# Minibinder substitutions against an antibiotic biosynthesis monooxygenase

An arginine on one of the target's helices was the most distinctive residue of this site, contacted by several side chains of the starting binder at once. The target was an antibiotic biosynthesis monooxygenase from a Caulobacteraceae bacterium, possibly one domain of a longer protein, and the binder was a 77-residue miniprotein. Every structure here was predicted, and every verdict on binding was computed from those structures rather than measured.

Target sequence: MAVGAVARFRCAPGAEDKVAEILTRLRGDVRKEPGNLVYDIYRSRADPSAIVVLERYRDREAVRTHAGAAYVQAFGEAVRPLLQSDIEVEILQGVGDE

Starting binder: SYDFDNPDKFAKEILEPIKNSPSAKTQEEEFAAFSPEEKAEFVRKMRAVLEKQPGGVHGLVLNFYVFLQDVKEKFAQ

This is the structural model for those sequences.
């Protein structure tokens, strides 16, 4: 069963481009994971401070692999000082063949 | 830092940095419904990750989810 995630990053004022840059580099590593199906980065039209990432993984084992990756930890440390609040994550379960 | 011998306190400490994540309430409720044995297994799994990766909020939410499901699967008969 596929696992989806929505991650919302509320950037500190002026940090939006840097956060997007860091996420873009992370995306390069994440998309090499055999179990990552989607990793797409968006700016919110309604909230200029917000960057939203849409993620999809083949299964729970793919999420475990992603969450345990050293580059994910390094990303978290790099981005933390650029955010005005904690990252907000919603975990989603696939419907049907998702 | 973390109280690995008190599963409920340990879970509360992990949930604090992720409290604004939409999944956090559900994850808290799922953990709270665990038996003492299930809670101990969850703490064991999460401890192993925390000792290797101090982690950010994104990783904590994902690992919390994964280990909740692992424990549910292990204790299903």

That arginine, Arg60, shared its helix with Val63, Arg64 and Ala67. The binder's fourth helix lay across these residues and a neighboring target strand running from Glu88 to Ile91. The binder's Ser21, Pro22 and Ser23, where a loop entered its second helix, met the same strand.

All substitutions were in the binder. Each design was made from, and compared with, the best sequence up to that point, called the parent sequence.

## 1. Pro54Met + Glu73Asp

The loop residue Pro54 grazed the target's Gln73, while the binder's Glu73 formed a salt bridge with the target's Arg60. Predicted binding was essentially unchanged, and the parent sequence stayed. Met54 packed against the target's Gly68 and Asp73 preserved the salt bridge, suggesting that a shorter acid could serve there.

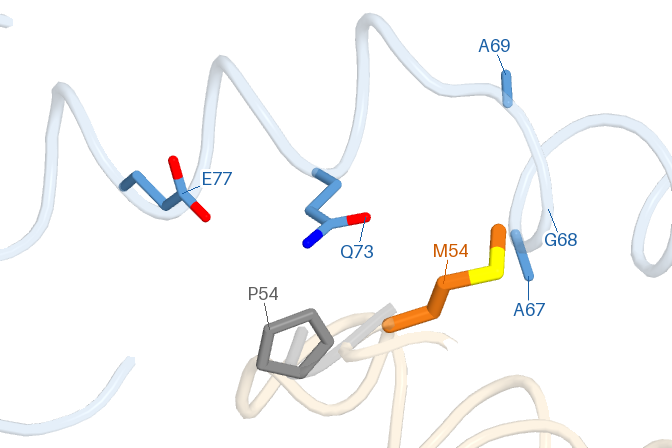
Pro54Met near the target's Gly68 and Gln73, with the old side chain in gray, the new one in orange and target residues in blue. Each close-up shows one of several predicted models, with close polar atoms joined by dashes; a bond that most other predictions lack is treated as absent in the text.

## 2. Gln27Leu + Val57Thr

Gln27, in the second helix, brushed the target's Ile91, and Val57, in the fourth, rested on the target's Asp86. This design was expected to be a weaker binder and was dropped. Leu27 remained marginal, and Thr57 only skimmed the target's Arg80. The binder's Pro22 and His58 both lost packing on the strand, so a shift in the pose may have been responsible.

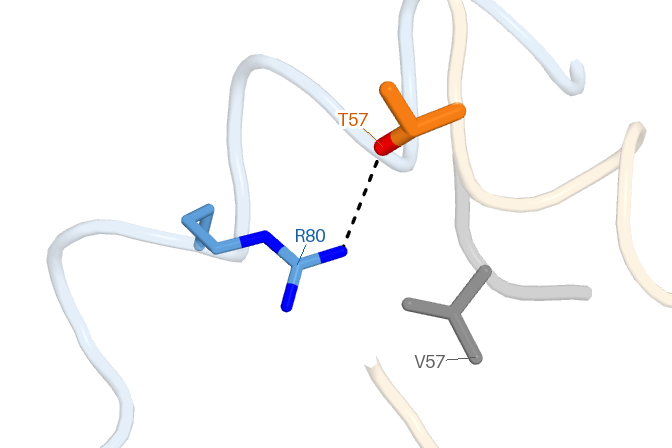
Val57Thr beside the target's Arg80, with the old binder laid onto the new pose.

## 3. Pro17Tyr + Val66Trp

Pro17, in a loop, had only faint contact with the target's Asp86, whereas Val66 sat against the target's Arg60, Val63 and Arg64. A large predicted loss ruled out the pair. The complex could not be modelled with confidence, leaving no new contacts to interpret. Tryptophan may have been too bulky for valine's place, although the loop substitution could also have contributed.

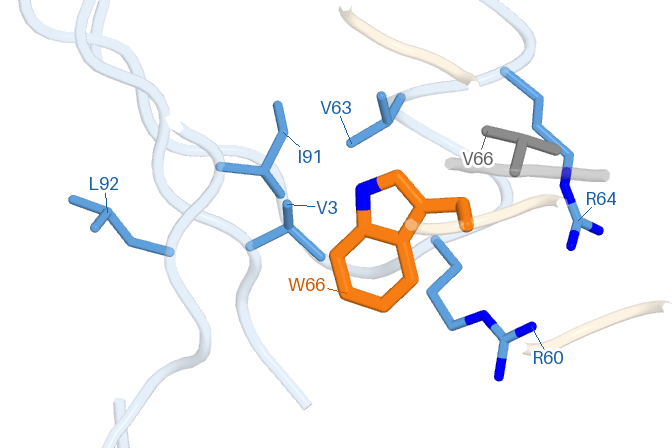
Val66Trp with the target's Arg60, Val63 and Arg64.

## 4. Ser21Gln + Lys52Leu

Ser21 packed against the target's Glu88 and Val89 and hydrogen-bonded to the Val89 backbone. Lys52, in the third helix, had no lasting target contact. The result was a predicted loss, and neither substitution was kept. Leu52 made no steady contact either. Gln21 bonded to the backbone of the target's Ile87 and Val89, but serine's packing disappeared, as did the bond from the binder's Ser23 to the target's Ile91. The longer side chain perhaps held the loop away from the strand.

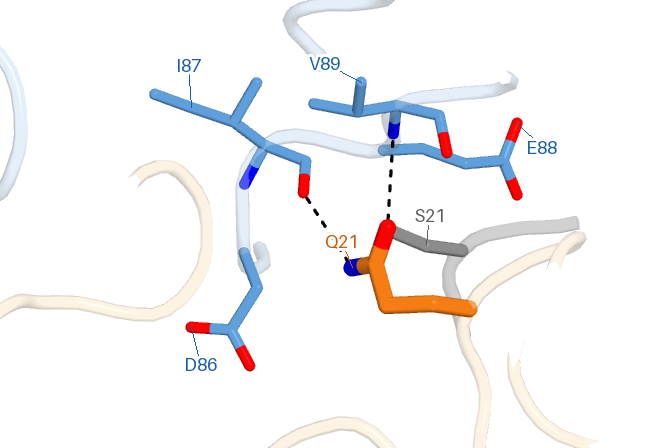
Ser21Gln beside the target's Ile87, Glu88 and Val89.

## 5. Pro22Gly + Ser23Ala

Pro22 lay along the target's Glu88, Val89 and Glu90, and Ser23 hydrogen-bonded to the backbone of the target's Ile91. Weaker binding was predicted, so the parent sequence stood. Gly22 hardly reached the target's Val89, while Ala23 packed on it and formed a backbone-to-backbone hydrogen bond. This apparently did not make up for removing a rigid ring and a hydroxyl together.

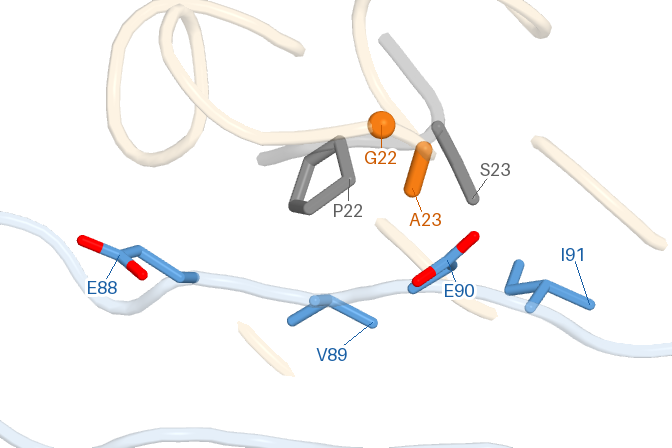
Pro22Gly + Ser23Ala along the target's Glu88 to Ile91.

## 6. Val61Ile + Asp70Glu

Val61 packed on the target's Val89 and Ile91. Asp70 formed salt bridges with the target's Arg60 and Arg64, close to the like charge of its Glu61. The pair gave a predicted loss and was set aside. Ile61 barely met Ile91, and Glu70 kept the bridge to Arg64 but not to Arg60, still lying near Glu61. Each substitution added just one carbon, suggesting a close fit at one or both positions.

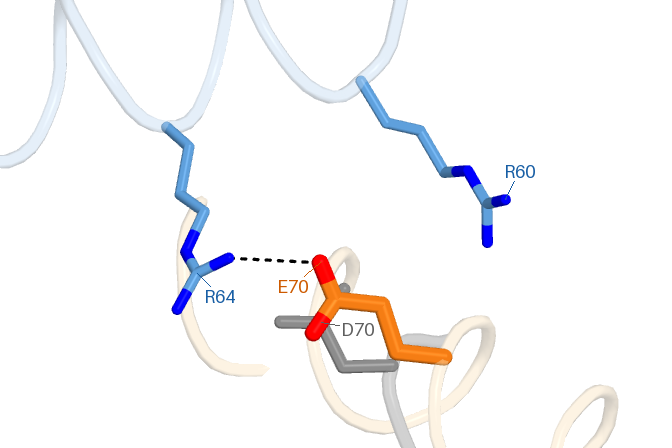
Asp70Glu with the target's Arg60 and Arg64.

## 7. Tyr65Phe + Asp70Pro

Tyr65 covered the target's Val3 and Ile91, and Asp70 paired with the target's Arg60 and Arg64. The design was expected to be a much weaker binder and was discarded. No reliable pose emerged. Proline removed the charge and probably disturbed the fourth helix, so the result said little about the tyrosine's hydroxyl.

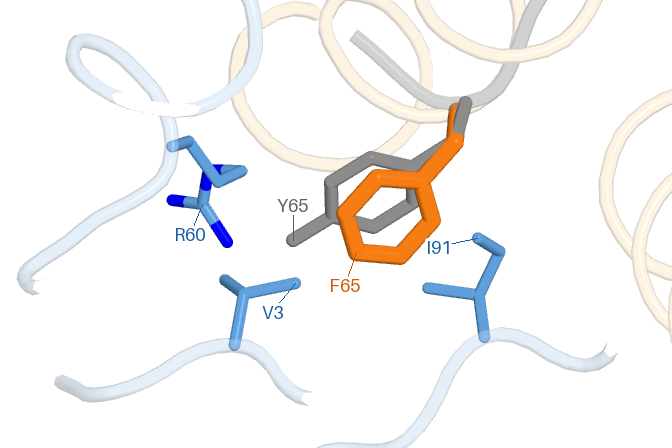
Tyr65Phe with the target's Val3, Arg60 and Ile91.

## 8. His58Tyr + Asn63Phe

His58 hydrogen-bonded to the target's Glu55 and packed on its Val89, while Asn63 just brushed the target's Ala67. A predicted gain made this design the parent sequence. Tyr58 packed against the target's Val72, Phe75, Gly76 and Ile87, and its backbone hydrogen-bonded to the target's Gln73. Phe63 lay over the target's Ala67 and Gly68, whose small size left room for a ring. Although the binder's Leu62 lost the target's Ile91, the added nonpolar packing likely outweighed this; neither ring could be credited alone.

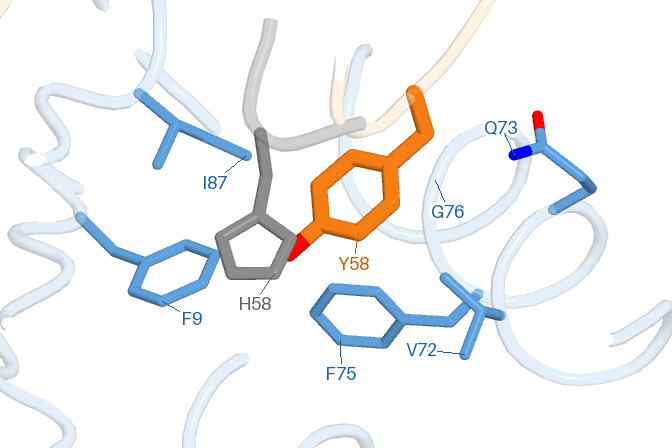
His58Tyr among the target's Val72, Phe75, Gly76 and Ile87, with the old binder laid onto the new pose.

## 9. Pro17Met + Leu62Gln

Pro17 skimmed the target's Asp86, and Leu62 packed on the target's Val63 and Ala67. The prediction showed no clear change, and the parent sequence was retained. Met17 stayed peripheral, while Gln62 kept the contact with Val63 but not Ala67. Position 62 thus seemed to tolerate a polar side chain of similar size.

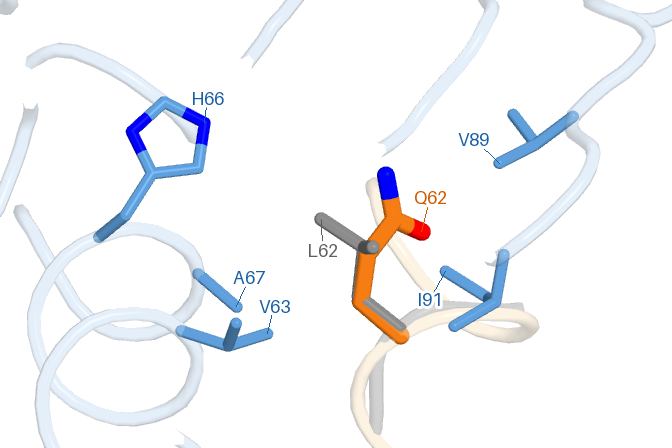
Leu62Gln near the target's Val63 and Ala67.

## 10. Ser21Ala + Glu73Met

In this parent sequence, Ser21 bonded to the backbone of the target's Ile87 and Val89 and packed on Glu88 and Val89. Glu73 held its salt bridge to the target's Arg60. Together the substitutions were expected to give a weaker binder, and they went no further. Ala21 only grazed Val89, and Met73 only grazed Arg60. Removing the hydroxyl and the charge cost polar contacts in separate parts of the site, and either could explain the result.

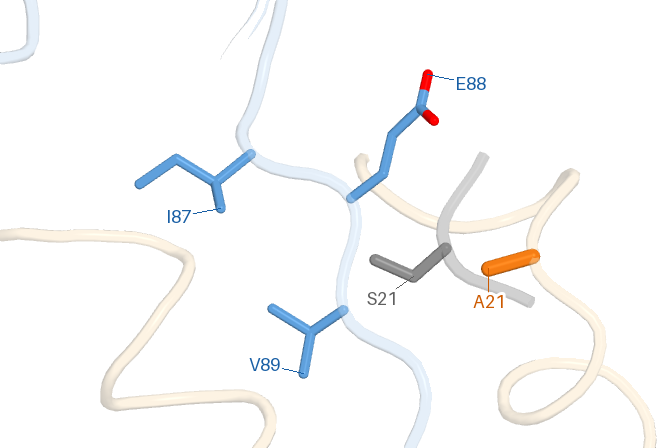
Ser21Ala beside the target's Ile87, Glu88 and Val89.

## 11. Asp70Gln

Asp70 formed salt bridges with the target's Arg60 and Arg64. Replacing it brought a predicted loss, so aspartate stayed. The neutral Gln70 scarcely touched either arginine. Taken with the glutamate in design 6, this suggested that the position favored both a negative charge and a short side chain.

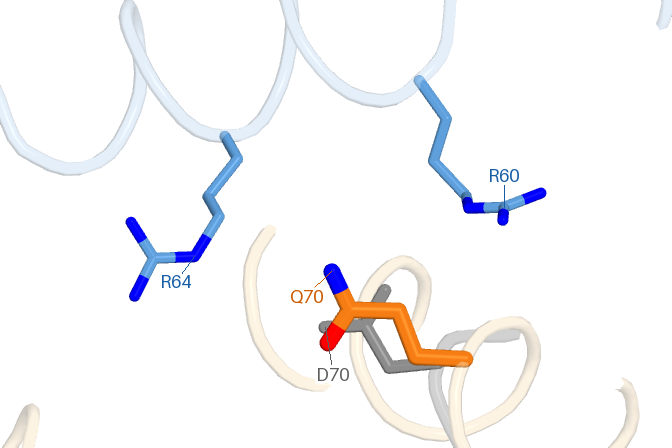
Asp70Gln facing the target's Arg60 and Arg64.

## 12. Ser23Arg

Ser23 hydrogen-bonded to the backbone of the target's Ile91. The predicted loss was large, and the substitution was rejected. Arg23 packed on the target's Glu90 and formed a salt bridge with it, but the Ile91 bond vanished, along with the bonds from the binder's Ser21 to the strand. An exposed ion pair was probably poor compensation for those close backbone contacts.

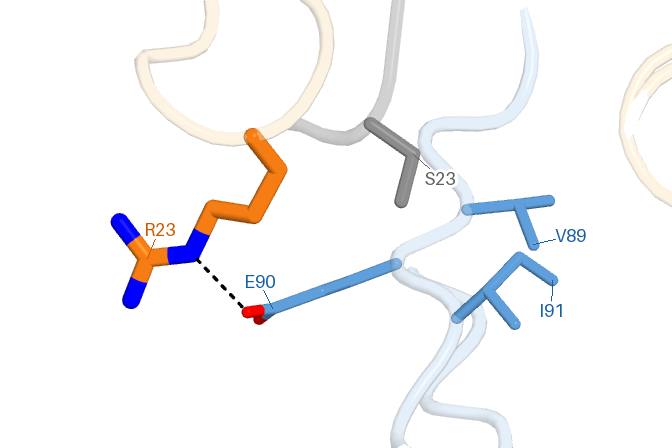
Ser23Arg with the target's Val89, Glu90 and Ile91.

## 13. Pro22Asn + Tyr58Met

Pro22 rested on the target's Glu88 to Glu90. Tyr58 packed on the target's Val72, Phe75, Gly76 and Ile87, with a backbone bond to Gln73. This combination was expected to be a weaker binder and was not carried forward. Asn22 made only glancing contacts, Met58 retained just Phe75 and Ile87, and the binder's Ser21 lost its packing. Poorer coverage in both regions was the likely cause.

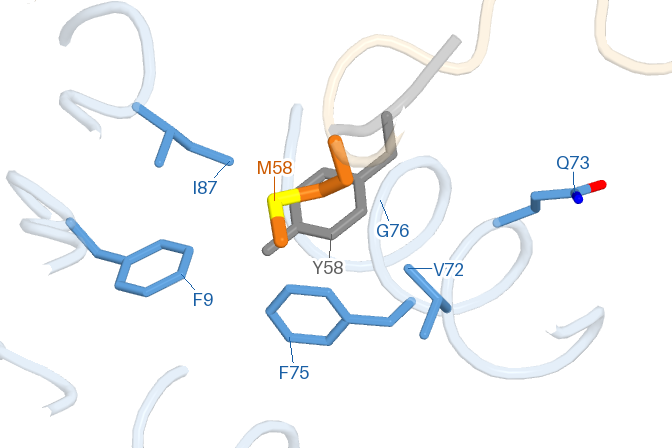
Tyr58Met among the target's Val72, Phe75, Gly76 and Ile87.

## 14. Gln27Ile

Gln27 lay at the rim of the interface, just reaching the target's Ile91. Predicted binding held level, leaving the parent sequence in place. Ile27 made no steady target contact, consistent with its small effect. Extra packing elsewhere, from the binder's Tyr58 and Tyr65, brought no evident benefit.

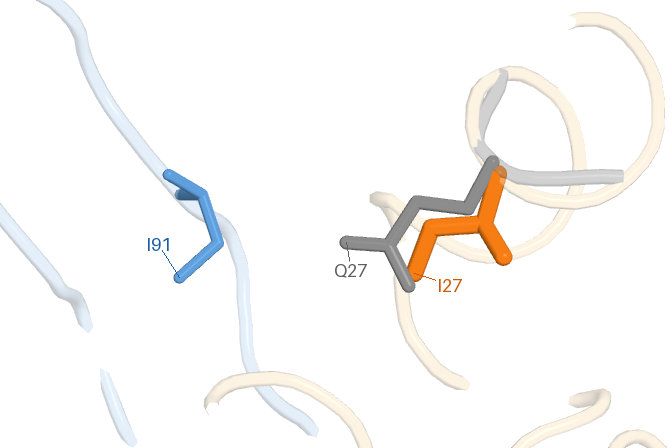
Gln27Ile near the target's Ile91.

## 15. Glu13Gln + Gln27Phe

Glu13, in the first helix, had no persistent target contact, and Gln27 brushed the target's Ile91. The design was expected to be a stronger binder and became the parent sequence. Gln13 still made no steady contact, Phe27 still only brushed Ile91, and the binder's Pro22 lost some packing on the strand. The contacts did not explain the gain.

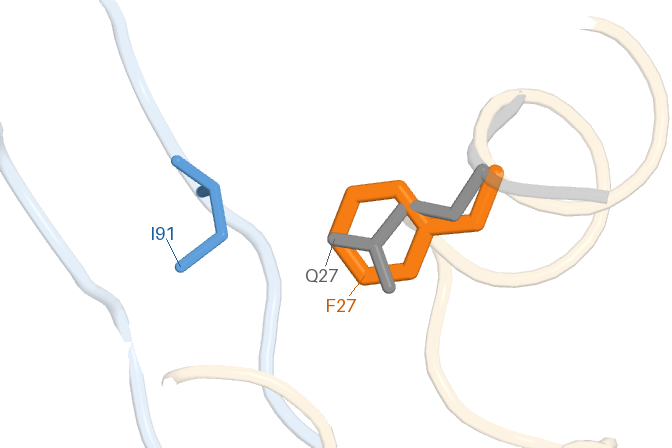
Gln27Phe near the target's Ile91.

## 16. Gly56Ala + Val66His

The loop residue Gly56 lightly touched the target's Gln73 and Arg80, while Val66 packed on the target's Arg60, Val63 and Arg64. A much weaker binder was predicted, and both substitutions were dropped. Ala56 had no steady contact. His66 hydrogen-bonded to Arg60 and packed on both arginines, but no longer on Val63, and the binder's Asp70 lost its bridge to Arg64. As in design 3, a larger ring may have fitted poorly at position 66, though the added methyl could also have strained the loop.

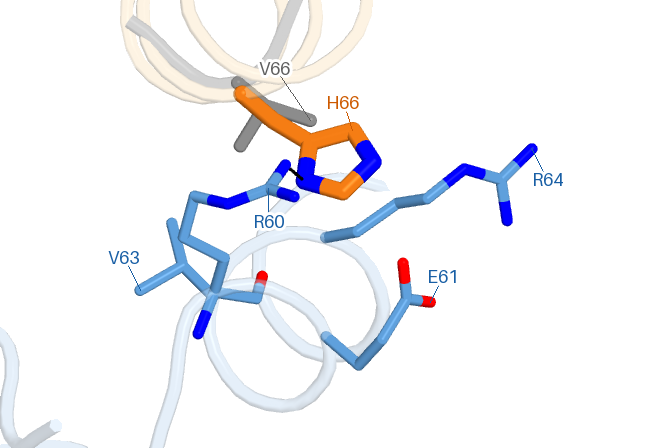
Gly56Ala + Val66His, shown at position 66 with the target's Arg60, Val63 and Arg64.

## 17. Gly55Leu

Gly55, in the loop before the fourth helix, barely reached the target's Arg80. The substitution produced a predicted gain and entered the parent sequence. Leu55 itself only skimmed the target's Gln73. However, the binder's Val57 gained packing on the target's Asp86, and Tyr58 packed on and hydrogen-bonded to the target's Glu55, giving up Phe75 and the bond to Gln73. The benefit was probably indirect, with a less flexible loop reseating the start of the helix.

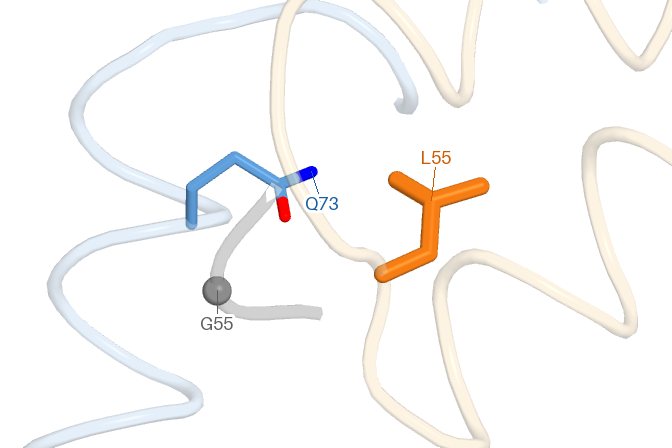
Gly55Leu near the target's Gln73, with the old binder laid onto the new pose.

## 18. Gln69Ala

Gln69 packed against the target's Arg60. Neither a gain nor a loss was predicted, and glutamine was kept. Ala69 still touched Arg60, and the binder's Tyr65 added packing on the target's Arg60 and Val63, suggesting that the amide was dispensable.

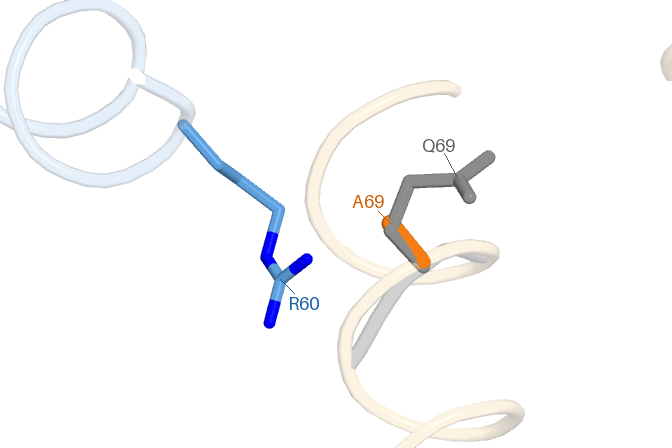
Gln69Ala beside the target's Arg60.

## The final design and what the predictions favored

Design 17 was the best overall, carrying Glu13Gln + Gln27Phe + Gly55Leu + His58Tyr + Asn63Phe. It was expected to be a much stronger binder than the starting sequence, and its interface was predicted with confidence.

Final binder: SYDFDNPDKFAKQILEPIKNSPSAKTFEEEFAAFSPEEKAEFVRKMRAVLEKQPLGVYGLVLFFYVFLQDVKEKFAQ

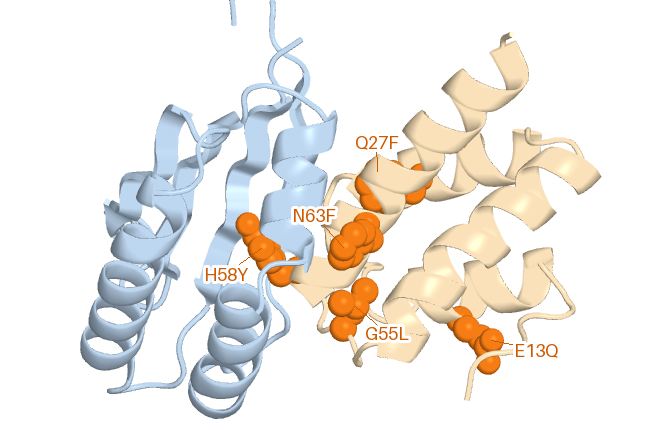
The final complex, with the target in pale blue, the binder in pale orange and side chains that differ from the start as orange spheres.

At the target's Arg60 and Arg64, the predictions favored aspartate at binder position 70, an acid of either length at 73 and a compact valine at 66. Along the target's Glu88 to Ile91, they favored the binder's Ser21, Pro22 and Ser23, with small hydroxyl side chains bonding to the strand backbone. The binder's Val61 and Tyr65 covered the adjoining nonpolar surface, though neither was varied alone.

The predictions also favored a pair of aromatic residues: Tyr58, finally set against the target's Glu55, His66 and Val72, and Phe63 over the target's Ala67 and Gly68. Leucine was preferred to glycine at binder position 55, while Gln13 and Phe27 helped as a pair for reasons that remained unclear. Binder positions 62 and 69 appeared tolerant.

The clearest things to avoid were replacing Asp70 with a neutral residue and trading Ser23 for arginine. Designs that altered Ser21 or Pro22, or put a ring at position 66, also had weaker predicted binding, always alongside another substitution. A new salt bridge or hydrogen bond was generally not favored when existing close contacts were lost with it.